Biochemist: The target is ClpS, the ATP-dependent Clp protease adapter protein from Pseudomonadota.

Its sequence is: MAGRDSDTAIYKEDKTKAKEKSPSMYKILLLNDDFTPMEFVIEVLKIFFYMNQDEATRIMLKVHTEGVGVCGVYTSDIANTKVKQVVAFARKNQHPLRCVMEEN

The starting nanobody, numbered sequentially along the chain, is: ELQLVESGGGLVQAGGSLTVSCAASGRTFSTYSMGWSRQAPGKERELVAGISRRGRTYYADTVKGRFTISRDNAKNTLYLQMNSLKPEDTAMYYCAASRDGPGYTYTRYWGQGTQVTVSG

Computed backbone of the complex, before any changes:
Amino acid sequence: MAGRDSDTAIYKEDKTKAKEKSPSMYKILLLNDDFTPMEFVIEVLKIFFYMNQDEATRIMLKVHTEGVGVCGVYTSDIANTKVKQVVAFARKNQHPLRCVMEEN
Amino acid sequence: ELQLVESGGGLVQAGGSLTVSCAASGRTFSTYSMGWSRQAPGKERELVAGISRRGRTYYADTVKGRFTISRDNAKNTLYLQMNSLKPEDTAMYYCAASRDGPGYTYTRYWGQGTQVTVSG
């Protein structure tokens, strides 16, 4: 039930004072960890990022082969919510999947 | 198929240490990532520690620094050394073995568990 700080990691705060007139956008990243199943990563991408099977497989393979995959770009509030949802879902399924957000 | 049998659980005083073991049957043990999960009464099962085929490890924050996972592929055995035990560590401890297969399928096997009870 309770989340941990490592489960909802945020890599960056909004640091762009020059952009105070428009919202900063954040990309959400999945990171490779040697434990999380490929089909689970596909499932996450379909459920939380609304990818179809082909898109989710392509991004999963980037995560697997390149170590990181971009899931989408959102405003800070939406990105934070999605990161928390993904991490909670992974932990409920006993996977250490890391999901983070980074200013775009 | 891989069969997993945990052992070494028992009653231990808070602050104490205990090692639990998981014996695997089959010649393919070295091809699996291995892990320990635990479940306390009324709580969800949680991943505690993992060790990949290549020896990369993972620890939940609640056990980091106190628990050590290791594997011996020659003996087909997985270990969890638990130090500085707390009453909160009381749970049934389950061994798991997992790997990806063809078509991005996923196989996971579980043992029946070994009870660890930390008093005090």
């Amino acid at each position: 039930m309770a989340g941990r700080d490592s489960d909802t990691a945020i890599y960056k705060e909004d640091k762009t004072k020059a952009k105070e007139k428009s919202p900063s956008m954040y990309k959400i990243l999945l990171l490779n960890d040697d434990f999380t199943p490929m089909e689970f990563v596909i499932e996450v991408l379909k459920i939380f990022f609304y990818m179809n099977q082909d898109e989710a497989t392509r991004i999963m393979l980037k995560v697997h082969t390149e170590g990181v995959g971009v899931c989408g770009v959102y405003t800070s509030d939406i990105a934070n919510t999605k990161v928390k949802q993904v991490v909670a879902f992974a932990r409920k399924n006993q996977h250490p999947l890391r999901c983070v957000m980074e200013e775009n | 198929e891989l069969q997993l049998v945990e052992s070494g659980g028992g009653l231990v005083q808070a602050g104490g240490s205990l090692t639990v073991s998981c014996a695997a049957s089959g010649r393919t043990f070295s091809t699996y990532s291995m892990g320990w999960s635990r479940q306390a009464p009324g709580k969800e099962r949680e991943l505690v520690a993992g060790i990949s085929r290549r020896g990369r490890t993972y620890y939940a924050d609640t056990v980091k620094g106190r628990f050590t996972i290791s594997r011996d592929n020659a003996k087909n055995t997985l270990y969890l050394q638990m130090n500085s035990l707390k009453p909160e560590d009381t749970a049934m401890y389950y061994c798991a073995a997992s790997r990806d297969g063809p078509g991005y399928t996923y196989t996971r096997y579980w043992g029946q568990g070994t009870q660890v009870t930390v008093s005090g």

Structural biologist: All the structures and binding outcomes here are computed predictions, and none has been measured.

Biochemist: What does p.Ser33Lys do to the nanobody?

Structural biologist: Ser33, in CDR1, only grazes target Asp34 and Phe35. The edit is predicted to diminish binding. Lysine rests against both residues, but binder Tyr106 stops packing against target Glu39, so fitting in the longer side chain may disturb CDR3. The starting nanobody remains the parent sequence.

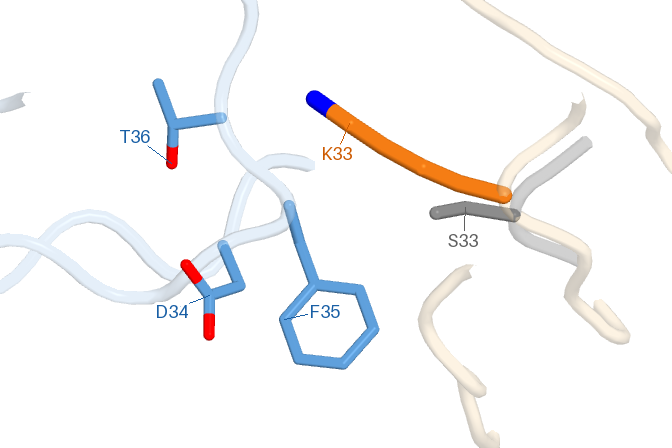
The p.Ser33Lys edit, with the old side chain in gray, the new one in orange, and target Asp34, Phe35 and Thr36 in blue. Dashes in these pictures mark polar contacts in a single prediction; only those that persist from model to model count as bonds in the text.

Biochemist: What about p.Tyr104Phe + p.Tyr106Met?

Structural biologist: Both sit in CDR3. Tyr104 lies against the target's helical residues Met38, Thr57, Met60 and Leu61, while Tyr106 meets target Pro37, Glu39 and His95. This design underperforms in silico and is dropped. Phe104 retains only Met38, and Met106 trades His95 for target Phe40 while keeping a backbone hydrogen bond to Glu39. Binder Asp100 also lets go of Met38. This pair alone cannot show which edit is responsible.

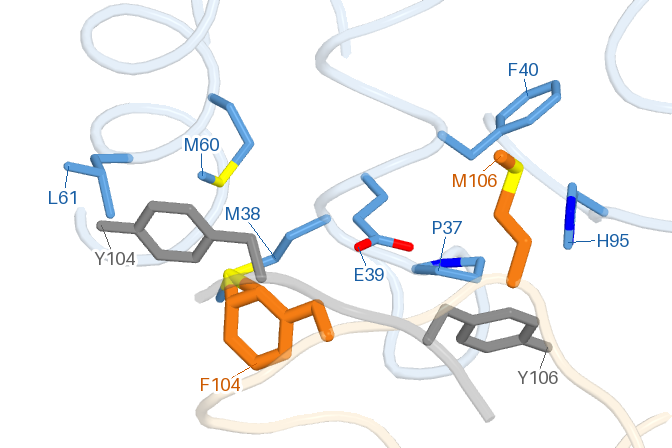
The p.Tyr104Phe + p.Tyr106Met edits among target residues including Pro37, Met38, Glu39, Met60 and His95.

Biochemist: How does p.Tyr58Arg + p.Ser98Leu fare?

Structural biologist: Tyr58, in CDR2, covers target Phe35 and Pro96, while Ser98, in CDR3, has no consistent partner. The design comes out far behind in the prediction, so the parent sequence stands. Its placement on ClpS is too uncertain to assign contacts. Putting a charge on a nonpolar patch could be the cause, though the two edits are confounded.

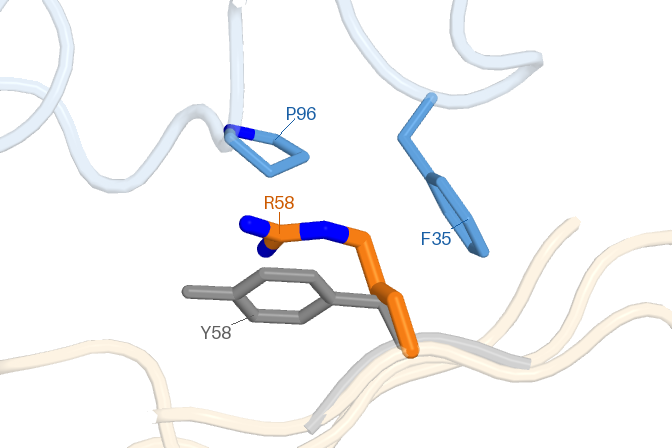
The p.Tyr58Arg edit near target Phe35 and Pro96, with the variant laid onto the parent's pose.

Biochemist: And p.Gly101Leu?

Structural biologist: Gly101 is a CDR3 residue with no lasting hold on the target. The modelled interface improves, and Leu101 enters the parent sequence. Leucine finds no steady partner either, but binder Thr105 now touches target Glu39, while binder Tyr106 leaves target His95. The benefit appears indirect: replacing a flexible glycine may restrict the loop to a more suitable shape.

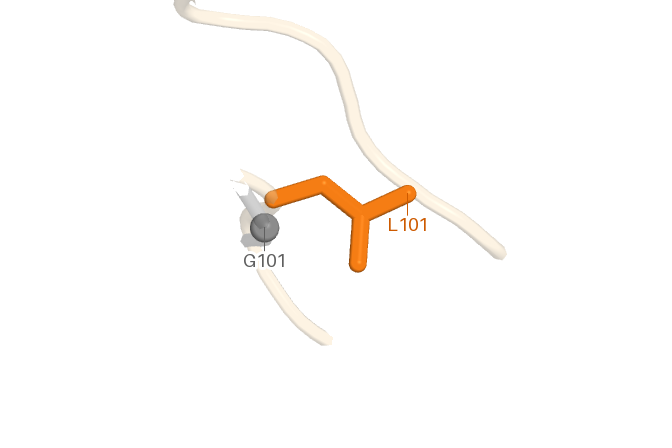
The p.Gly101Leu edit, with no target residue close enough to draw.

Biochemist: What happens with p.Arg56Asn?

Structural biologist: Arg56, in CDR2, leans on target Asp34 and forms a salt bridge with it. Predicted binding is about unchanged, and the edit is not kept. Asparagine hydrogen-bonds to Asp34, as binder Ser52 now does, while binder Tyr104 loses target Met38 and Ile42. Gains and losses may cancel, but a positive charge seems dispensable here.

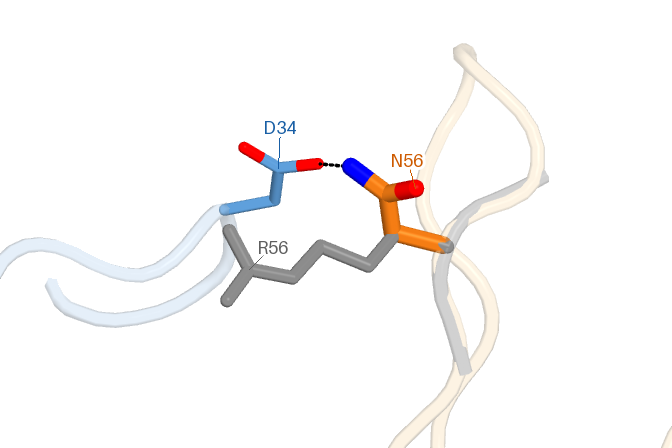
The p.Arg56Asn edit beside target Asp34, with the parent laid onto the new pose.

Biochemist: What comes of p.Gly50Leu + p.Arg56Ser?

Structural biologist: In CDR2, Gly50 scarcely reaches target Phe35, and Arg56 has its salt bridge to target Asp34. The pair is predicted to boost binding, and both edits carry forward. Leu50 nestles against target Phe35 and Pro96, Ser56 hydrogen-bonds to Asp34, and the binder's framework residues Ser37 and Leu47 gain hydrogen bonds to target Gln94. Leucine plausibly fills a gap over a nonpolar surface, although neither edit is tested alone.

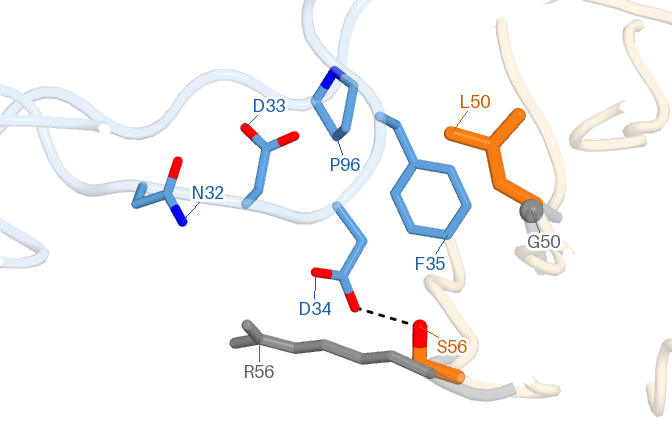
The p.Gly50Leu + p.Arg56Ser edits with target residues including Asp34, Phe35 and Pro96.

Biochemist: What does p.Ser98Leu do by itself?

Structural biologist: Ser98 still makes no regular contact with ClpS. This design outperforms in silico and becomes the parent sequence. Leu98 sits against target Pro37, and binder Tyr104 regains target Met38, Ile42 and Thr57. A hydrophobic side chain suits the proline ring and may steady CDR3. That casts suspicion on p.Tyr58Arg in the earlier pair, though the parent sequence has changed since.

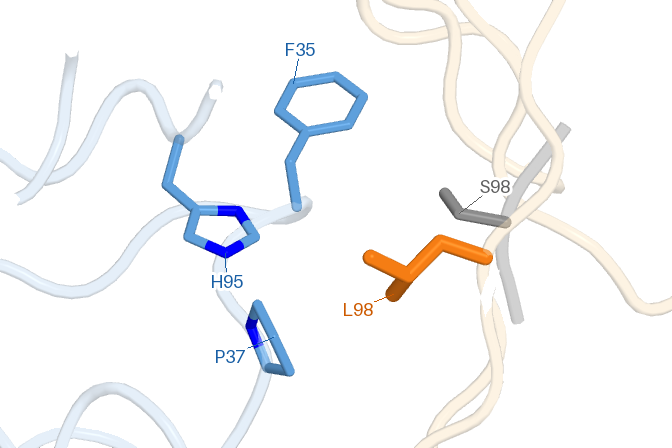
The p.Ser98Leu edit near target Phe35, Pro37 and His95.

Biochemist: How about p.Asp100Met + p.Tyr106Asn?

Structural biologist: Both CDR3 residues touch target Pro37. Asp100 also hydrogen-bonds to the backbone of target Met38, and Tyr106 lies along target Glu39. The modelled interface deteriorates sharply, and the pair is discarded. The replacements keep only Pro37, binder Leu98 loses that proline, and binder Tyr104 loses target Ile42 and Thr57. Removing a hydrogen bond and a broad ring together probably loosens the loop.

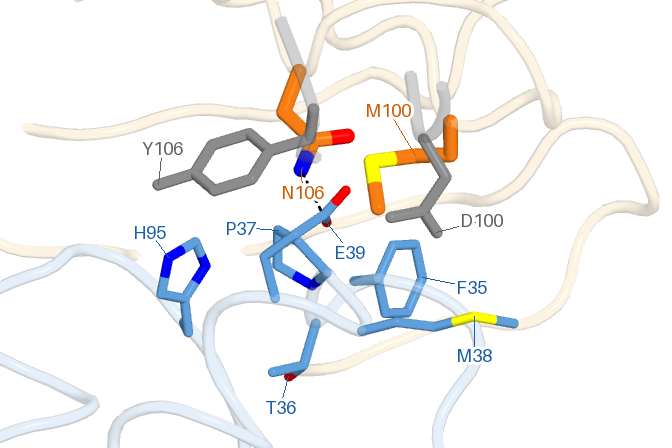
The p.Asp100Met + p.Tyr106Asn edits with target residues including Pro37, Met38 and Glu39.

Biochemist: What is the prediction for p.Tyr104Gly?

Structural biologist: Tyr104 now spans target Met38, Ile42, Thr57, Met60 and Leu61. The edit is predicted to be harmful, so tyrosine stays. Glycine merely brushes target Glu39. With no side chain, it presumably leaves that largely hydrophobic patch uncovered.

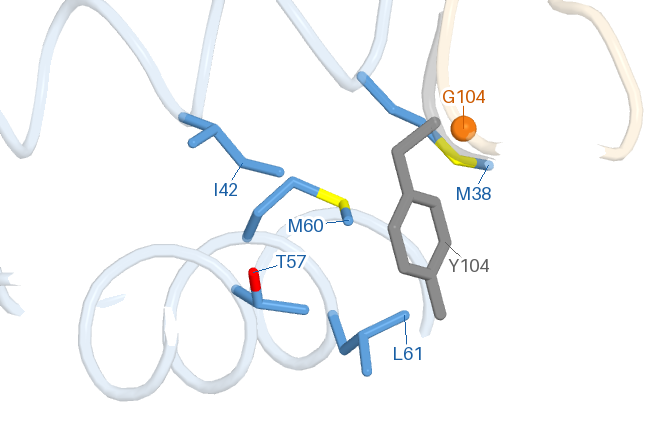
The p.Tyr104Gly edit with target Met38, Ile42, Thr57, Met60 and Leu61.

Biochemist: And p.Tyr104Lys?

Structural biologist: This replaces the same ring on the same helical patch. The design comes out behind in the prediction and is set aside. Lysine finds no stable contact, binder Leu98 leaves target Pro37, and binder Tyr106 shifts from target Glu39 to His95. A charged tip is likely a poor match for such greasy surroundings.

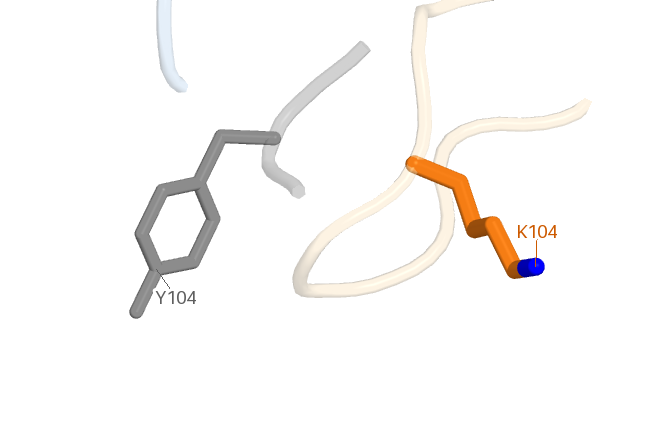
The p.Tyr104Lys edit, with the parent laid onto the new pose and no target residue close enough to draw.

Biochemist: Where does p.Asp100Gln lead?

Structural biologist: Asp100 touches target Pro37 and hydrogen-bonds to the backbone of target Met38. The edit is predicted to be harmless but offers no clear gain, so aspartate remains. Glutamine preserves the hydrogen bond and packs against Met38, while binder Tyr104 adds a backbone-to-backbone hydrogen bond with target Glu39. Hydrogen bonding thus seems to matter more than charge at position 100.

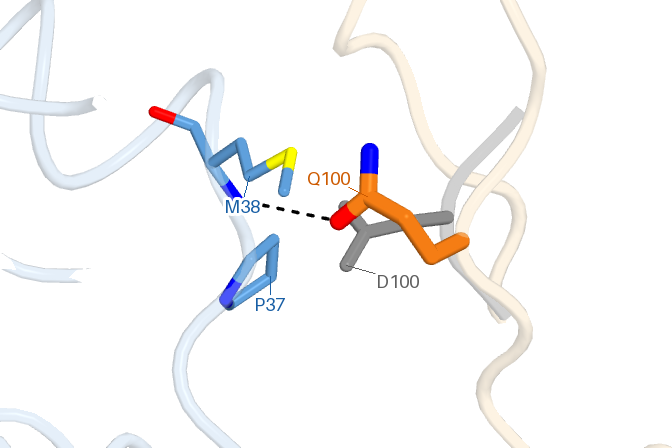
The p.Asp100Gln edit beside target Pro37 and Met38.

Biochemist: What happens with p.Ser52Arg + p.Thr57Tyr?

Structural biologist: In CDR2, Ser52 rests on target Phe35, which the binder's own Thr57 only skims. The design underperforms by a wide margin in silico, and neither edit is kept. Arg52 contacts target Asp34 and Phe35 and hydrogen-bonds to the Asp34 backbone, while Tyr57 remains peripheral. These contacts do not explain the drop.

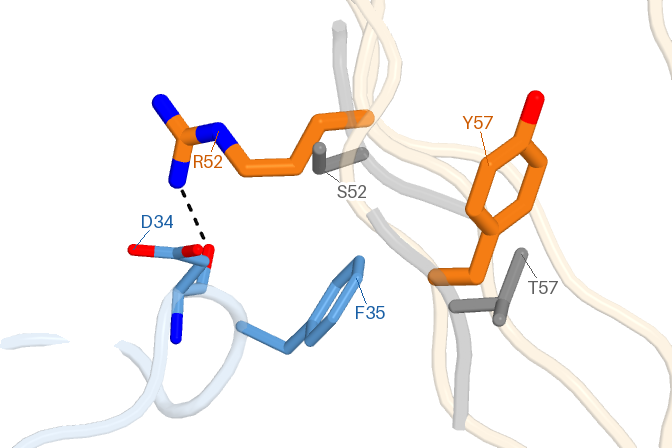
The p.Ser52Arg + p.Thr57Tyr edits near target Asp34 and Phe35.

Biochemist: How does p.Tyr104Leu compare?

Structural biologist: Tyr104 covers the target patch around Met38, Met60 and Leu61. The edit is predicted to diminish binding greatly, leaving the parent sequence in place. Leucine makes no persistent contact, binder Asp100 loses its hydrogen bond to Met38, and binder Leu98 and Tyr106 lose target Pro37 and Glu39, respectively. Hydrophobicity alone appears insufficient, perhaps because the site needs the reach and flat shape of a ring.

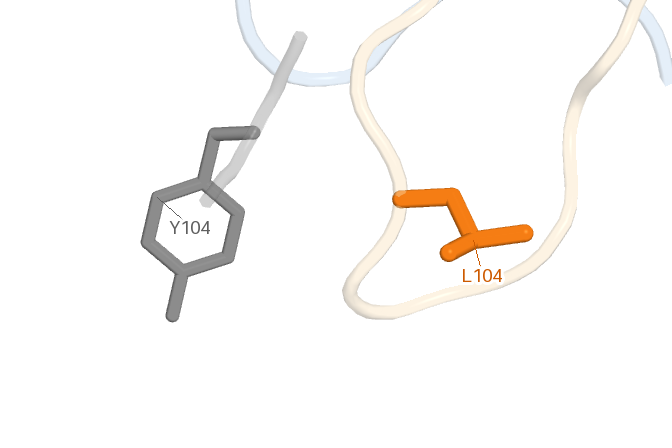
The p.Tyr104Leu edit, with the parent laid onto the new pose and no target residue near enough to show.

Biochemist: And p.Tyr104Phe on its own?

Structural biologist: This removes just the hydroxyl from the ring lying against target Met38, Ile42, Thr57, Met60 and Leu61. The design comes out about level in the prediction, and tyrosine is retained. Phenylalanine keeps all those contacts, suggesting that the ring does the work. The earlier loss with p.Tyr104Phe + p.Tyr106Met may therefore reflect the methionine, the combination or the different parent sequence.

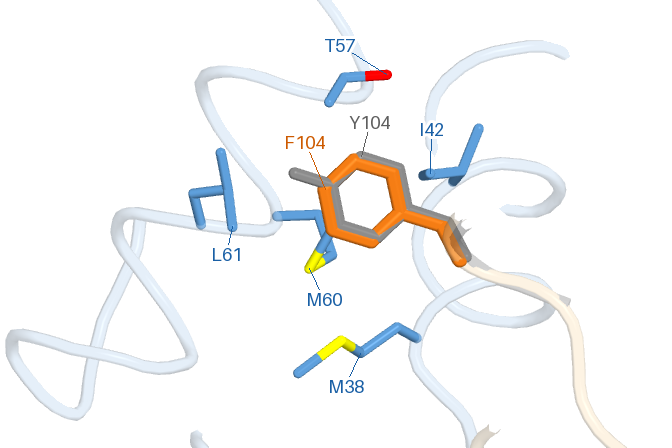
The p.Tyr104Phe edit with target Met38, Ile42, Thr57, Met60 and Leu61.

Biochemist: What about p.Tyr58Leu?

Structural biologist: Tyr58 lies over target Phe35 and Pro96. The modelled interface holds roughly steady, and the edit is not adopted. Leucine touches the same residues, although binder Leu47 loses target His95. Unlike position 104, this one seems to accept nonpolar bulk without an aromatic ring.

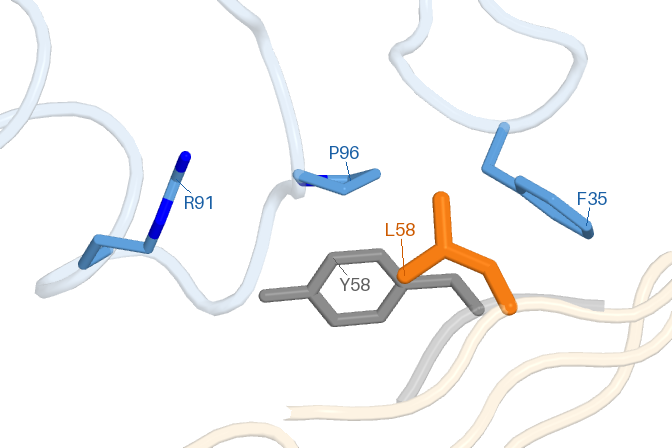
The p.Tyr58Leu edit near target Phe35, Arg91 and Pro96.

Biochemist: What does p.Arg108Gly do?

Structural biologist: Arg108, in CDR3, hydrogen-bonds to the backbone of target Asn93. The edit is predicted to be very harmful and is dropped. Glycine has no dependable contact, and binder Tyr104 loses target Ile42. The long arginine may tether this end of the loop, whereas glycine removes the bond and adds flexibility.

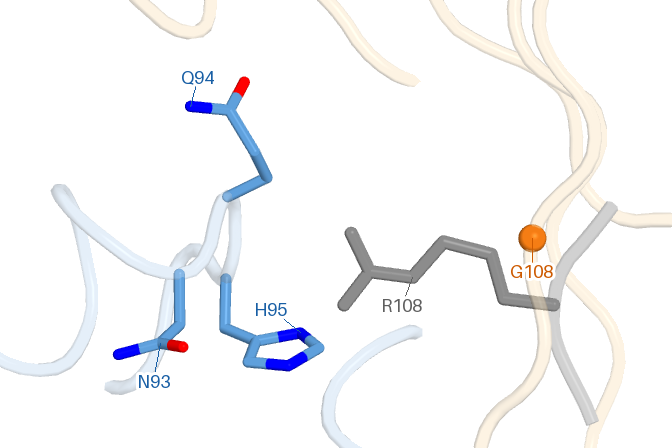
The p.Arg108Gly edit with target Asn93, Gln94 and His95.

Biochemist: And p.Ser52Asn + p.Arg108Gln?

Structural biologist: Ser52 meets target Phe35, and Arg108 holds the backbone of target Asn93. The design falls far behind in the prediction and is not kept. Asn52 still touches Phe35, but Gln108 hardly reaches target Asn93 and Gln94. Binder Arg45 loses its backbone hydrogen bond to Gln94, and binder Tyr104 loses target Thr57 and Leu61. Glutamine may be too short to replace arginine, though Asn52 could share the blame.

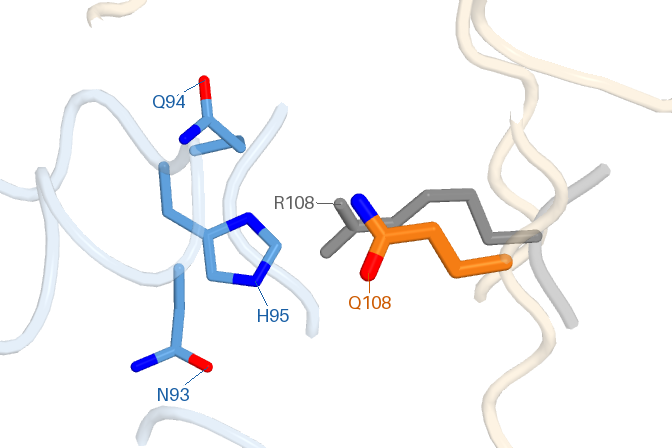
The p.Arg108Gln edit with target Asn93, Gln94 and His95.

Biochemist: Which design is best overall?

Structural biologist: The one carrying p.Gly50Leu + p.Arg56Ser + p.Ser98Leu + p.Gly101Leu. It far outperforms the starting nanobody in silico, and its interface is predicted with confidence.

Its sequence is: ELQLVESGGGLVQAGGSLTVSCAASGRTFSTYSMGWSRQAPGKERELVALISRRGSTYYADTVKGRFTISRDNAKNTLYLQMNSLKPEDTAMYYCAALRDLPGYTYTRYWGQGTQVTVSG

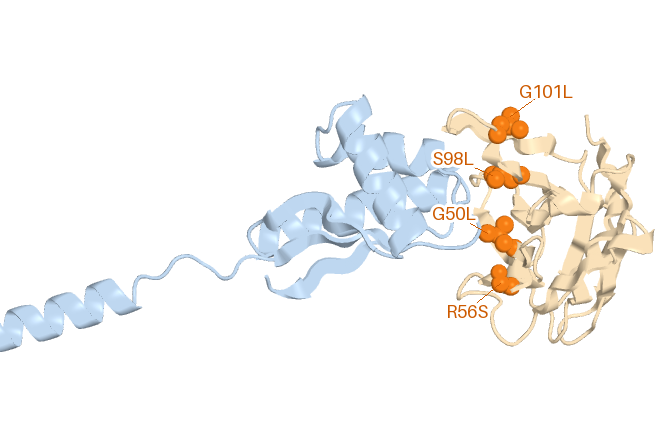
The whole final complex, with ClpS in pale blue, the nanobody in pale orange and the side chains that differ from the start as orange spheres.

Biochemist: So what does ClpS want from a binder?

Structural biologist: The predictions favor an aromatic ring, tyrosine or phenylalanine, at binder position 104, against target Met38, Ile42, Thr57, Met60 and Leu61. They also favor nonpolar cover for target Phe35 and Pro96, from binder Leu50 and a tyrosine or leucine at 58, and for target Pro37, from binder Leu98 and Tyr106. Binder Leu101 seems to help indirectly.

Around that packing, the favored binder has aspartate or glutamine at 100 for the target's Met38 backbone, and arginine at 108 for its Asn93 backbone. A polar residue at 56, not necessarily charged, serves target Asp34, while the binder's framework residues Arg45, Leu47 and Trp110 surround target Gln94.

The predictions argue against glycine, lysine or leucine at binder position 104, lysine at 33, and giving up Arg108. Arginine at 58, methionine at 100, tyrosine at 57 and replacements for Ser52 or Tyr106 also deserve caution, although the evidence against them comes only from paired edits.